# Side-chain swaps in a minibinder for a bacterial IPT/TIG domain-containing protein

Target, a bacterial IPT/TIG domain-containing protein (possibly just one domain): MDFVLTSGDQAVFNPGFAPAIVVAPAGVLTGSGSATVSGLPVCVQGDEVSVVVTAAYTTPTFPQPGAGILTITGLAPDQVATMSTSGGRPVLLKGSTFQARMQVVAPASNPSSVDTVPVYSGAGTFITSNTVTRAG

Starting binder, 81 residues: SPTVRVTVTRDGDMRRATIEFDDDRPTLFGPAGTLVRLRVDRAARRATLTLGDQGMTIDLPEDVDAPRVTAVPGARVRVID

Modelled complex:
């Protein structure tokens, strides 16, 4: 069990998308559950797909920054409720860490060349305004 | 007619309170002895389960029968319909 994620909660991407270092704002979850906590729709499984964040990145080889798009690619088991559903879908929980990826859209570079890696893998965490209601 | 069901069970030193209606099945967790409260607001078409200061509200898009409550001995449960 853990705190329920609600609409407006944040997805914070860790900077380490090794070997890339990523700089991005937090993403925002849009909860689509029919249930509410403190008047806010709960997030349900599938709502994490709506998180899309533009990021800047560098690597040790390519210090001139590039750009990418961050998305969530997988939730940890402790981020998906096993006993709580809303609209037939599991409720999302704060939990531990989710899996993420960055799709490169403008490659980072150095004076001689550009980064040719199309995707970097990383992780992140959720932050919720809900400090009270826990579900499982 | 369908009904809202509340189940209060033991989970170690914690209490587990589930409200269930249709495809909604929120389960809240809190310390033993915490008051569990179900409020059914038929005018607003909503039911709210609270466990202490924790709360989750579900929609009741149609008329429902009187709520059913199943609780372990010693659970503090109150229904406001």
């Amino acid at each position: 069990m853990d705190f329920v994620l609600t609409s407006g909660d944040q997805a914070v991407f860790n900077p380490g998308f090794a070997p890339a270092i990523v700089v991005a704002p937090a993403g925002v979850l849009t909860g689509s559950g029919s249930a509410t906590v403190s008047g806010l729709p709960v997030c349900v499984q599938g709502d994490e797909v709506s998180v899309v964040v533009t990021a800047a990145y560098t690597t040790p080889t390519f210090p001139q920054p590039g750009a990418g798009i961050l998305t969530i690619t997988g939730l940890a088991p402790d981020q998906v409720a096993t006993m709580s559903t809303s609209g037939g879908r599991p409720v999302l929980l704060k939990g531990s860490t989710f899996q993420a990826r960055m799709q490169v859209v403008a490659p980072a570079s150095n004076p001689s060349s550009v980064d040719t890696v199309p995707v970097y893998s990383g992780a992140g965490t959720f932050i919720t305004s809900n400090t009270v209601t826990r579900a499982g | 007619s369908p009904t809202v069901r509340v189940t209060v069970t033991r989970d170690g030193d914690m209490r587990r309170a589930t409200i269930e209606f249709d495809d909604d099945r929120p389960t809240l967790f809190g310390p033993a002895g915490t008051l569990v409260r179900l409020r059914v607001d038929r005018a607003a078409r909503r039911a709210t389960l609270t466990l202490g200061d924790q709360g989750m509200t579900i929609d009741l898009p149609e008329d429902v029968d009187a709520p059913r409550v199943t609780a372990v001995p010693g659970a503090r449960v109150r229904v406001i319909d």

The site consists of target loops, chiefly Ser34 to Val42, Met83 to Gly88 and Val132 to Gly136. The binder meets them mainly with strands 3 and 6. Every structure and outcome here comes from computer prediction, with nothing measured in a lab. Each variant is compared with the parent sequence, the best design up to that point.

## 1. Asp24 to Ile

Q: Binder Asp24, on strand 3, hydrogen-bonds to target Ser34 and the Gly87 backbone. What happens with Ile?

A: Predicted binding is greatly reduced, and the parent stays. The variant cannot be placed reliably on the target, perhaps because Ile's side chain cannot form those bonds.

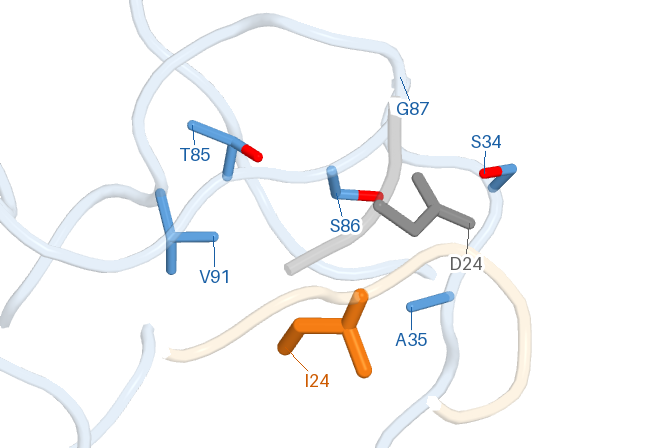
Asp24 to Ile near target Ser34 and Gly87, with the old side chain gray, the new one orange and target residues blue. Throughout, dashed lines are the polar contacts of just the one model drawn; only those that persist from model to model count as bonds in the text.

## 2. Asp24 to Glu

Q: How does Glu fare in place of Asp24, facing the same target Ser34 and Gly87?

A: Predicted binding is improved, and this becomes the parent sequence. Glu keeps both bonds and also touches and hydrogen-bonds to target Ser86, so its longer reach may help here. Binder Met14 gains contact with target Met1, while binder Asp23 loses some contacts.

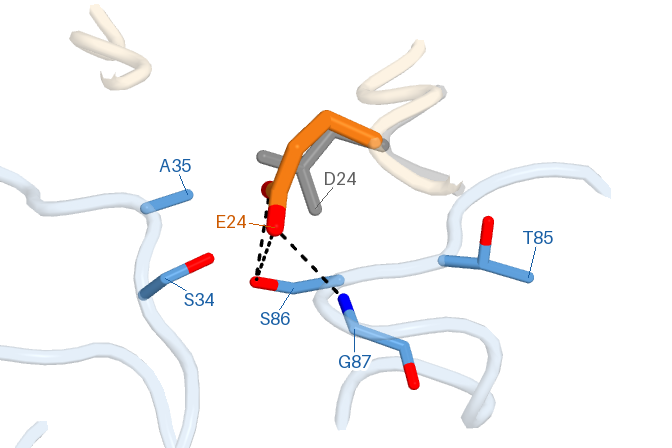
Asp24 to Glu, with target Ser34, Ser86 and Gly87.

## 3. Pro26 to Leu

Q: Binder Pro26, on strand 3, only grazes target Ser84 and Thr85. What does Leu do?

A: The predicted effect is strongly positive, and Leu26 is carried forward. It rests against target Ala35, which binder Met56 stops touching. Leu probably adds nonpolar burial, and replacing Pro may also let the strand settle better.

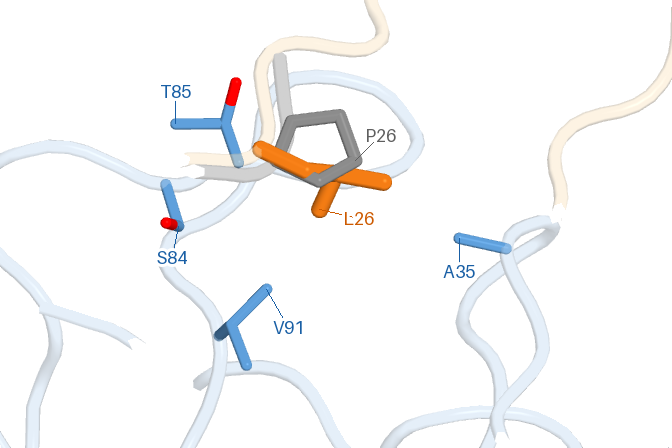
Pro26 to Leu, with target Ala35, Ser84 and Thr85.

## 4. Glu24 to Leu

Q: Binder Glu24 hydrogen-bonds to target Ser34, Ser86 and Gly87. What if it becomes Leu?

A: The swap is expected to hurt and is dropped. Leu touches target Ala35 and Ser86 but makes none of those bonds, and binder Leu26 loses Ala35. Nonpolar contact seems a poor substitute in this polar loop region.

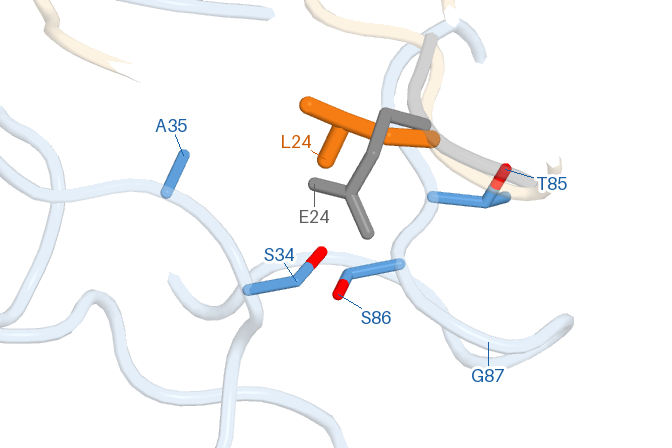
Glu24 to Leu, with target Ser34, Ala35, Ser86 and Gly87.

## 5. Thr27 to Ile

Q: Binder Thr27 lies against target Met83 and hydrogen-bonds to its backbone, while its own backbone bonds to target Ser84 and Gly136. How does Ile compare?

A: This variant is predicted to bind more weakly, so Thr stays. Ile still touches Met83 and bonds to Ser84, but the Met83 and Gly136 bonds go, as do contacts from binder Arg16, Leu26 and Phe29. Thr's hydroxyl probably helps seat the strand.

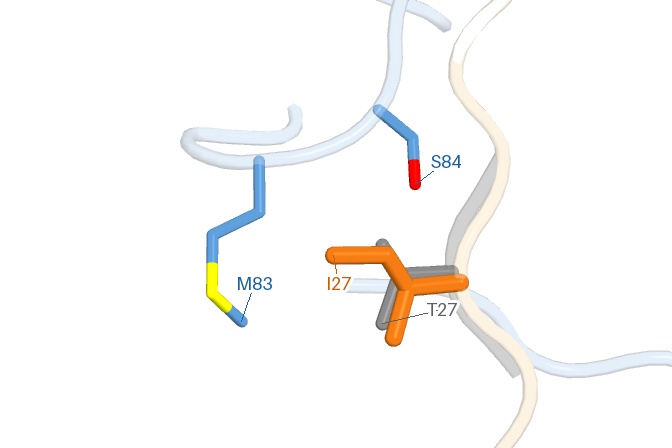
Thr27 to Ile, with target Met83 and Ser84.

## 6. Leu28 to Ile

Q: Binder Leu28 lightly brushes target Thr133, Arg134 and Ala135. Does Ile change anything?

A: Predicted binding is essentially unchanged, and Leu stays. Ile, similar in size and chemistry, brushes the same residues.

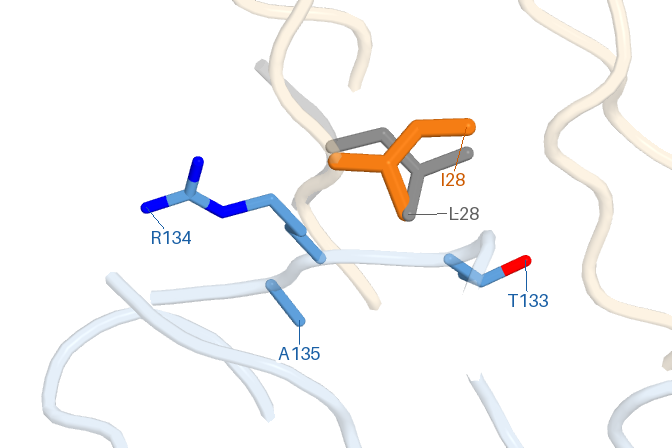
Leu28 to Ile, with target Thr133, Arg134 and Ala135.

## 7. Leu28 to Trp

Q: What about Trp in place of Leu28, beside the same target Thr133 to Ala135 stretch?

A: The predicted effect is negative, and the swap is discarded. Trp only skims Arg134 and Ala135. Binder Phe29 loses target Ala135 and Gly136, and binder Arg16 loses target Met83, suggesting that the bulky ring displaces its neighbors.

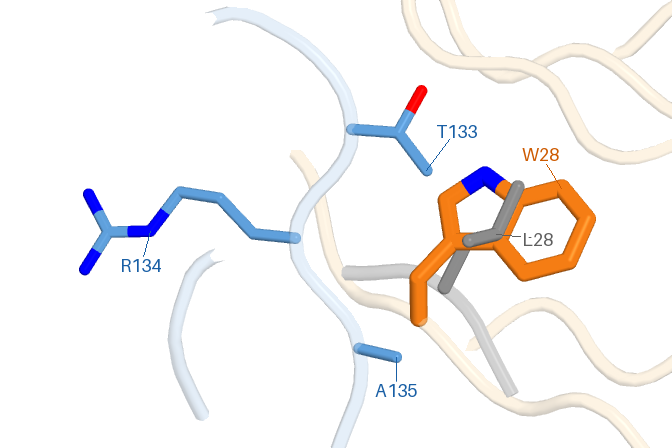
Leu28 to Trp, with target Thr133, Arg134 and Ala135.

## 8. Thr57 to Ala

Q: Binder Thr57, on strand 6, pairs backbone to backbone with target Thr36. What follows from trimming it to Ala?

A: Predicted binding holds about level, and Thr is retained. The backbone bond survives, apparently needing no help from the side chain.

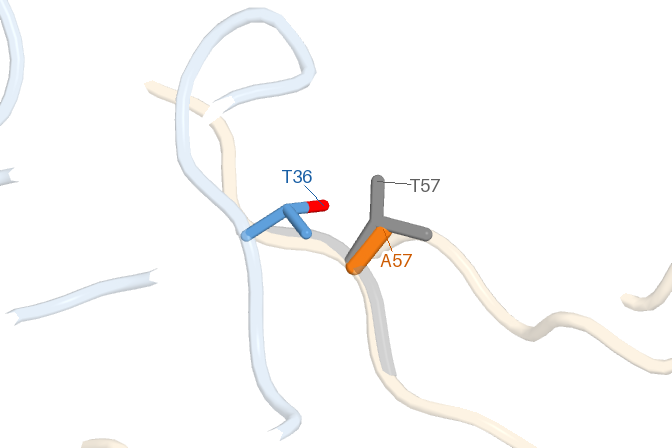
Thr57 to Ala, with target Thr36.

## 9. Glu24 to Asp

Q: Binder Glu24 bonds to target Ser34, Ser86 and Gly87. With Leu26 now present, what does returning to Asp do?

A: Predicted binding is about the same, so Glu stays. Asp loses Ser86 but keeps the other bonds, while binder Asp23 regains target Thr85 and binder Met56 regains target Ala35. These gains may compensate, and Glu's earlier advantage seems to depend on context.

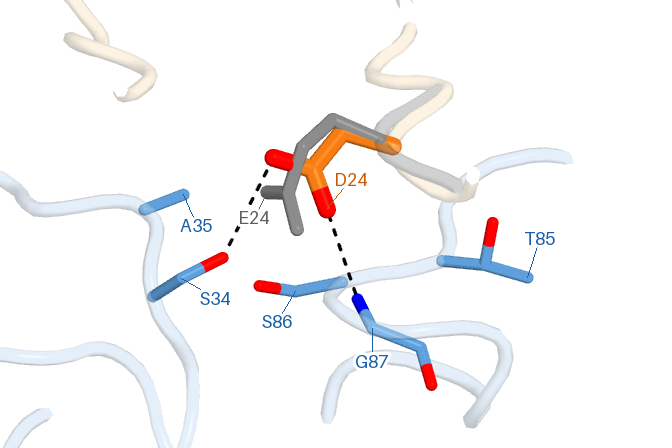
Glu24 to Asp, with target Ser34, Ser86 and Gly87.

## 10. Asp23 to Asn

Q: Binder Asp23, in a loop, touches target Gly87 and forms backbone bonds with Gly87 and Gly88. How does Asn perform?

A: The predicted effect is neutral, and Asp remains. Asn keeps these contacts, so the charge appears dispensable. Binder Asp53 slips off target Val132 at no evident cost.

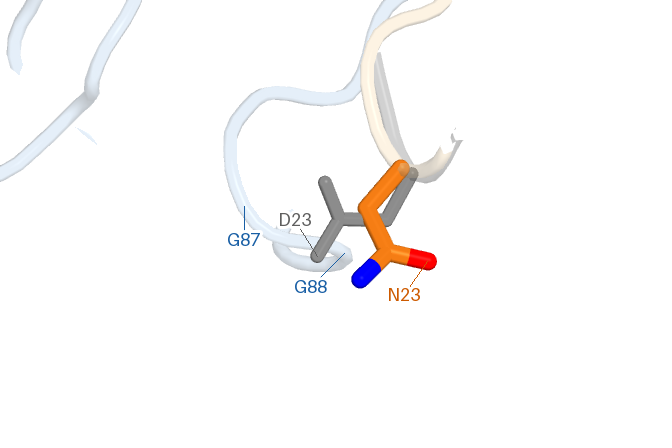
Asp23 to Asn, with target Gly87 and Gly88.

## 11. Arg25 to Gln

Q: Binder Arg25 touches target Met83, bonds to the target Thr82 backbone and pairs its own backbone with target Thr85. What does Gln bring?

A: Little changes in predicted binding, so Arg stays. Gln bonds to the Met83 backbone instead and preserves the Thr85 pairing, which is probably the contact that matters.

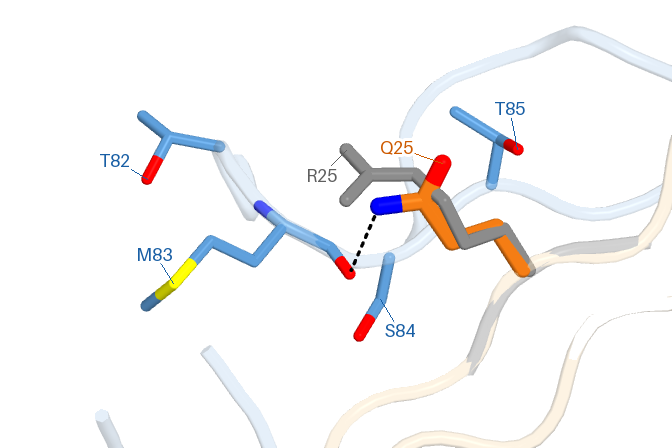
Arg25 to Gln, with target Thr82, Met83 and Thr85.

## 12. Glu24 to Ala

Q: What happens when binder Glu24, bonded to target Ser34, Ser86 and Gly87, becomes Ala?

A: Predicted binding is sharply reduced, and Glu is kept. Ala makes only faint contact with target Ser34, Thr85 and Ser86. Every nonpolar residue tried here falls behind the acids, which points to the hydrogen bonds as the reason.

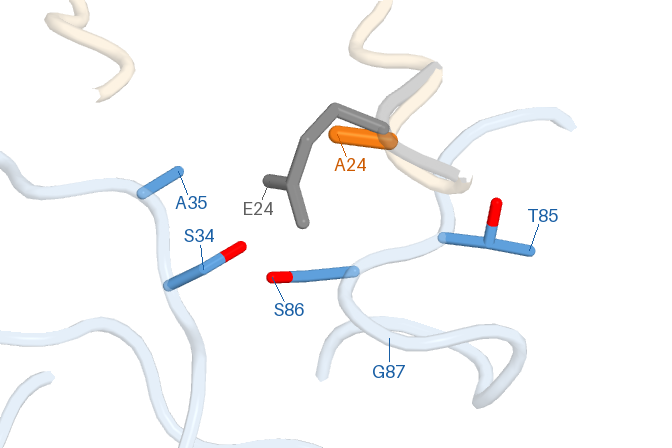
Glu24 to Ala, with target Ser34, Thr85 and Ser86.

## 13. Thr57 to Val

Q: Binder Thr57 meets target Thr36 through its backbone. How does similarly shaped Val do?

A: Predicted binding is effectively unchanged, and the parent stands. As with Ala, the backbone bond persists, so the hydroxyl seems unnecessary.

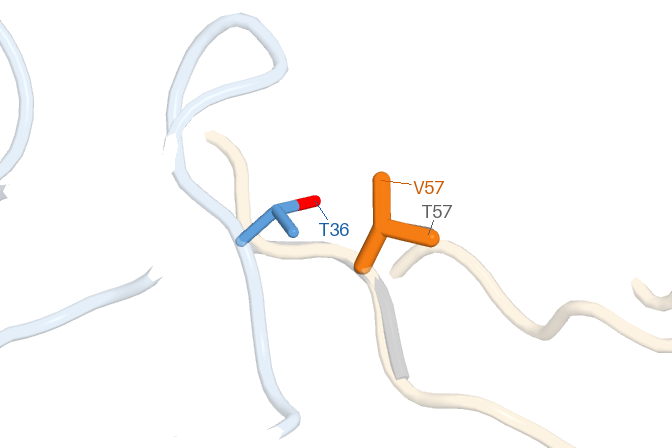
Thr57 to Val, with target Thr36.

## 14. Leu26 to Lys

Q: Binder Leu26 rests against target Ala35. What is the effect of Lys?

A: It is expected to hurt badly, and Leu stays. No trustworthy binding arrangement emerges. A likely reason is the cost of burying a charge in a nonpolar spot.

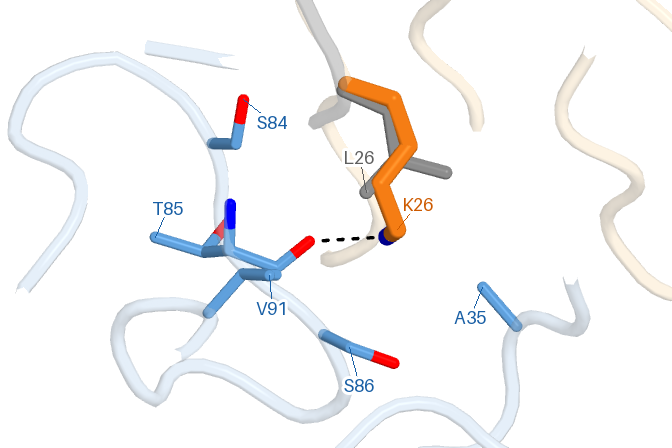
Leu26 to Lys, with target Ala35, Ser84 and Val91.

## 15. Gly55 to Pro

Q: Binder Gly55, on strand 6, hydrogen-bonds through its backbone to target Thr133. What does Pro do there?

A: The variant is predicted to bind more tightly and becomes the parent sequence. The Thr133 bond remains. Binder Leu28 now presses against target Thr133, binder Phe29 pairs with the target Arg134 backbone, and binder Met56 contacts target Val42, though binder Asp53 loses target Val132. Pro may stiffen the backbone in a shape that seats these neighbors better.

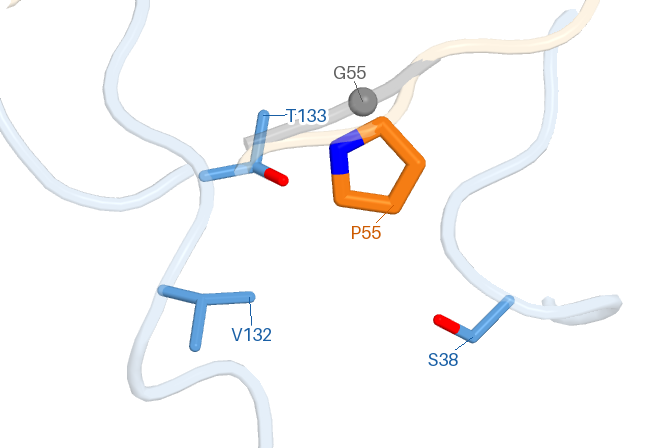
Gly55 to Pro, with target Ser38, Val132 and Thr133.

## 16. Asp59 to Phe

Q: Binder Asp59, on strand 6, hardly reaches target Ser34. What comes of swapping in Phe?

A: Predicted binding stays much the same, and Asp is kept. Phe's contact is equally faint, suggesting a peripheral position.

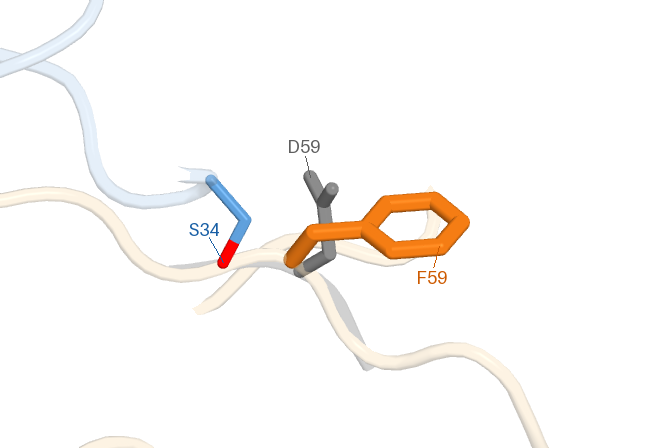
Asp59 to Phe, with target Ser34.

## 17. Asp53 to Tyr

Q: Binder Asp53, in a loop, now just skims target Val132. How does Tyr fare?

A: The predicted effect is negligible, so the parent stays. Tyr gets no firmer hold on Val132. Binder Arg25 gains contact with target Met83, without apparent benefit.

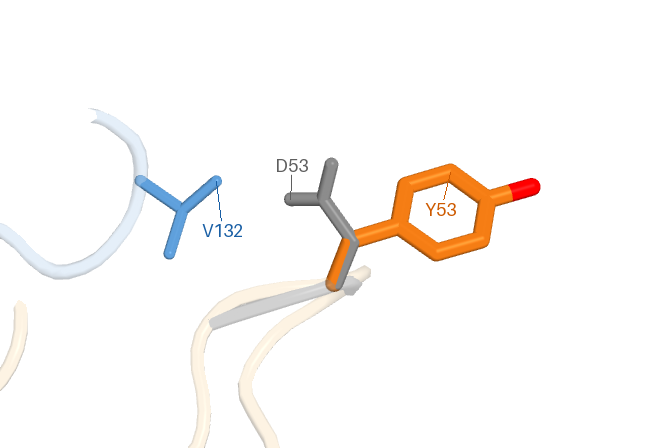
Asp53 to Tyr, with target Val132.

## 18. Arg25 to Tyr

Q: In the current parent, binder Arg25 engages the target through its backbone pairing with Thr85. What does Tyr change?

A: Predicted binding is roughly unchanged, and Arg remains. Tyr keeps the pairing and leans on target Met83, but that extra contact appears to be worth little.

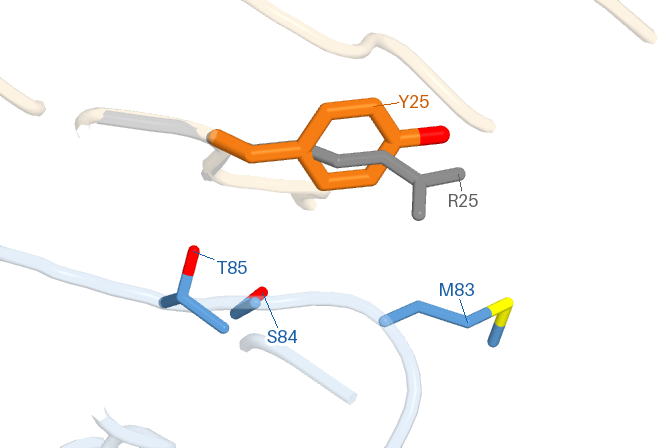
Arg25 to Tyr, with target Met83 and Thr85.

## 19. Arg25 to Phe

Q: And what of Phe in place of Arg25, which pairs with target Thr85?

A: The predicted effect is again neutral, and Arg stays. Phe likewise touches target Met83 and keeps the pairing. With Gln, Tyr and Phe all matching Arg, this position probably contributes mainly through its backbone.

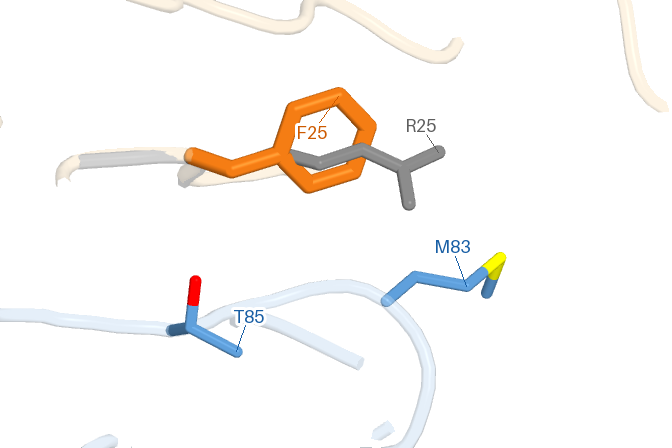
Arg25 to Phe, with target Met83 and Thr85.

## The resulting design

The best design overall comes from variant 15 and carries Asp24 to Glu, Pro26 to Leu and Gly55 to Pro. Its interface is modelled with confidence, and its predicted binding is greatly improved over the start.

Final binder: SPTVRVTVTRDGDMRRATIEFDDERLTLFGPAGTLVRLRVDRAARRATLTLGDQPMTIDLPEDVDAPRVTAVPGARVRVID

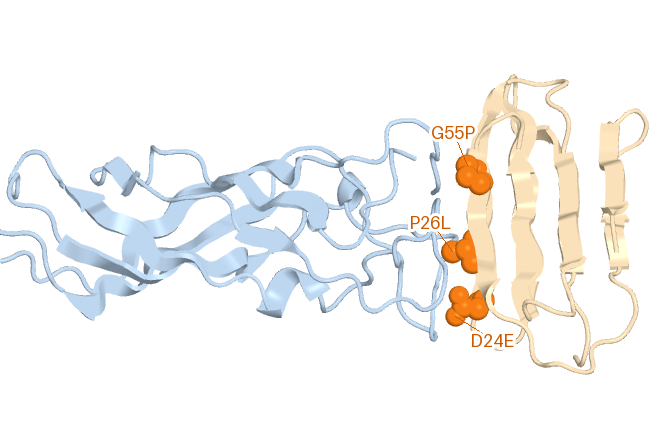
The final complex, with the target pale blue, the binder pale orange and side chains that differ from the start as orange spheres.

## What this target wants

The predictions favor an acid at binder position 24, bonding to target Ser34 and Gly87. Glu also reaches target Ser86, although Asp does about as well once Leu26 is present. They favor Leu at binder 26 against target Ala35, Thr at 27 bonding to the target Met83 backbone, a medium aliphatic residue at 28, and Pro at 55 beside target Thr133.

Binder Arg16 and Phe29 meet target Met83, Gln54 meets target Val132 to Arg134, and Met56 meets target Val37 and Val42, but none of these is varied, so their preferences are unknown. Binder positions 23, 25 and 57 seem to work through their backbones and tolerate the swaps tried, while aromatic rings at 53 and 59 bring no predicted gain.

The predictions argue against nonpolar residues at binder position 24, Lys or a return to Pro at 26, replacing the hydroxyl-bearing Thr27 with Ile, and a ring as bulky as Trp at 28.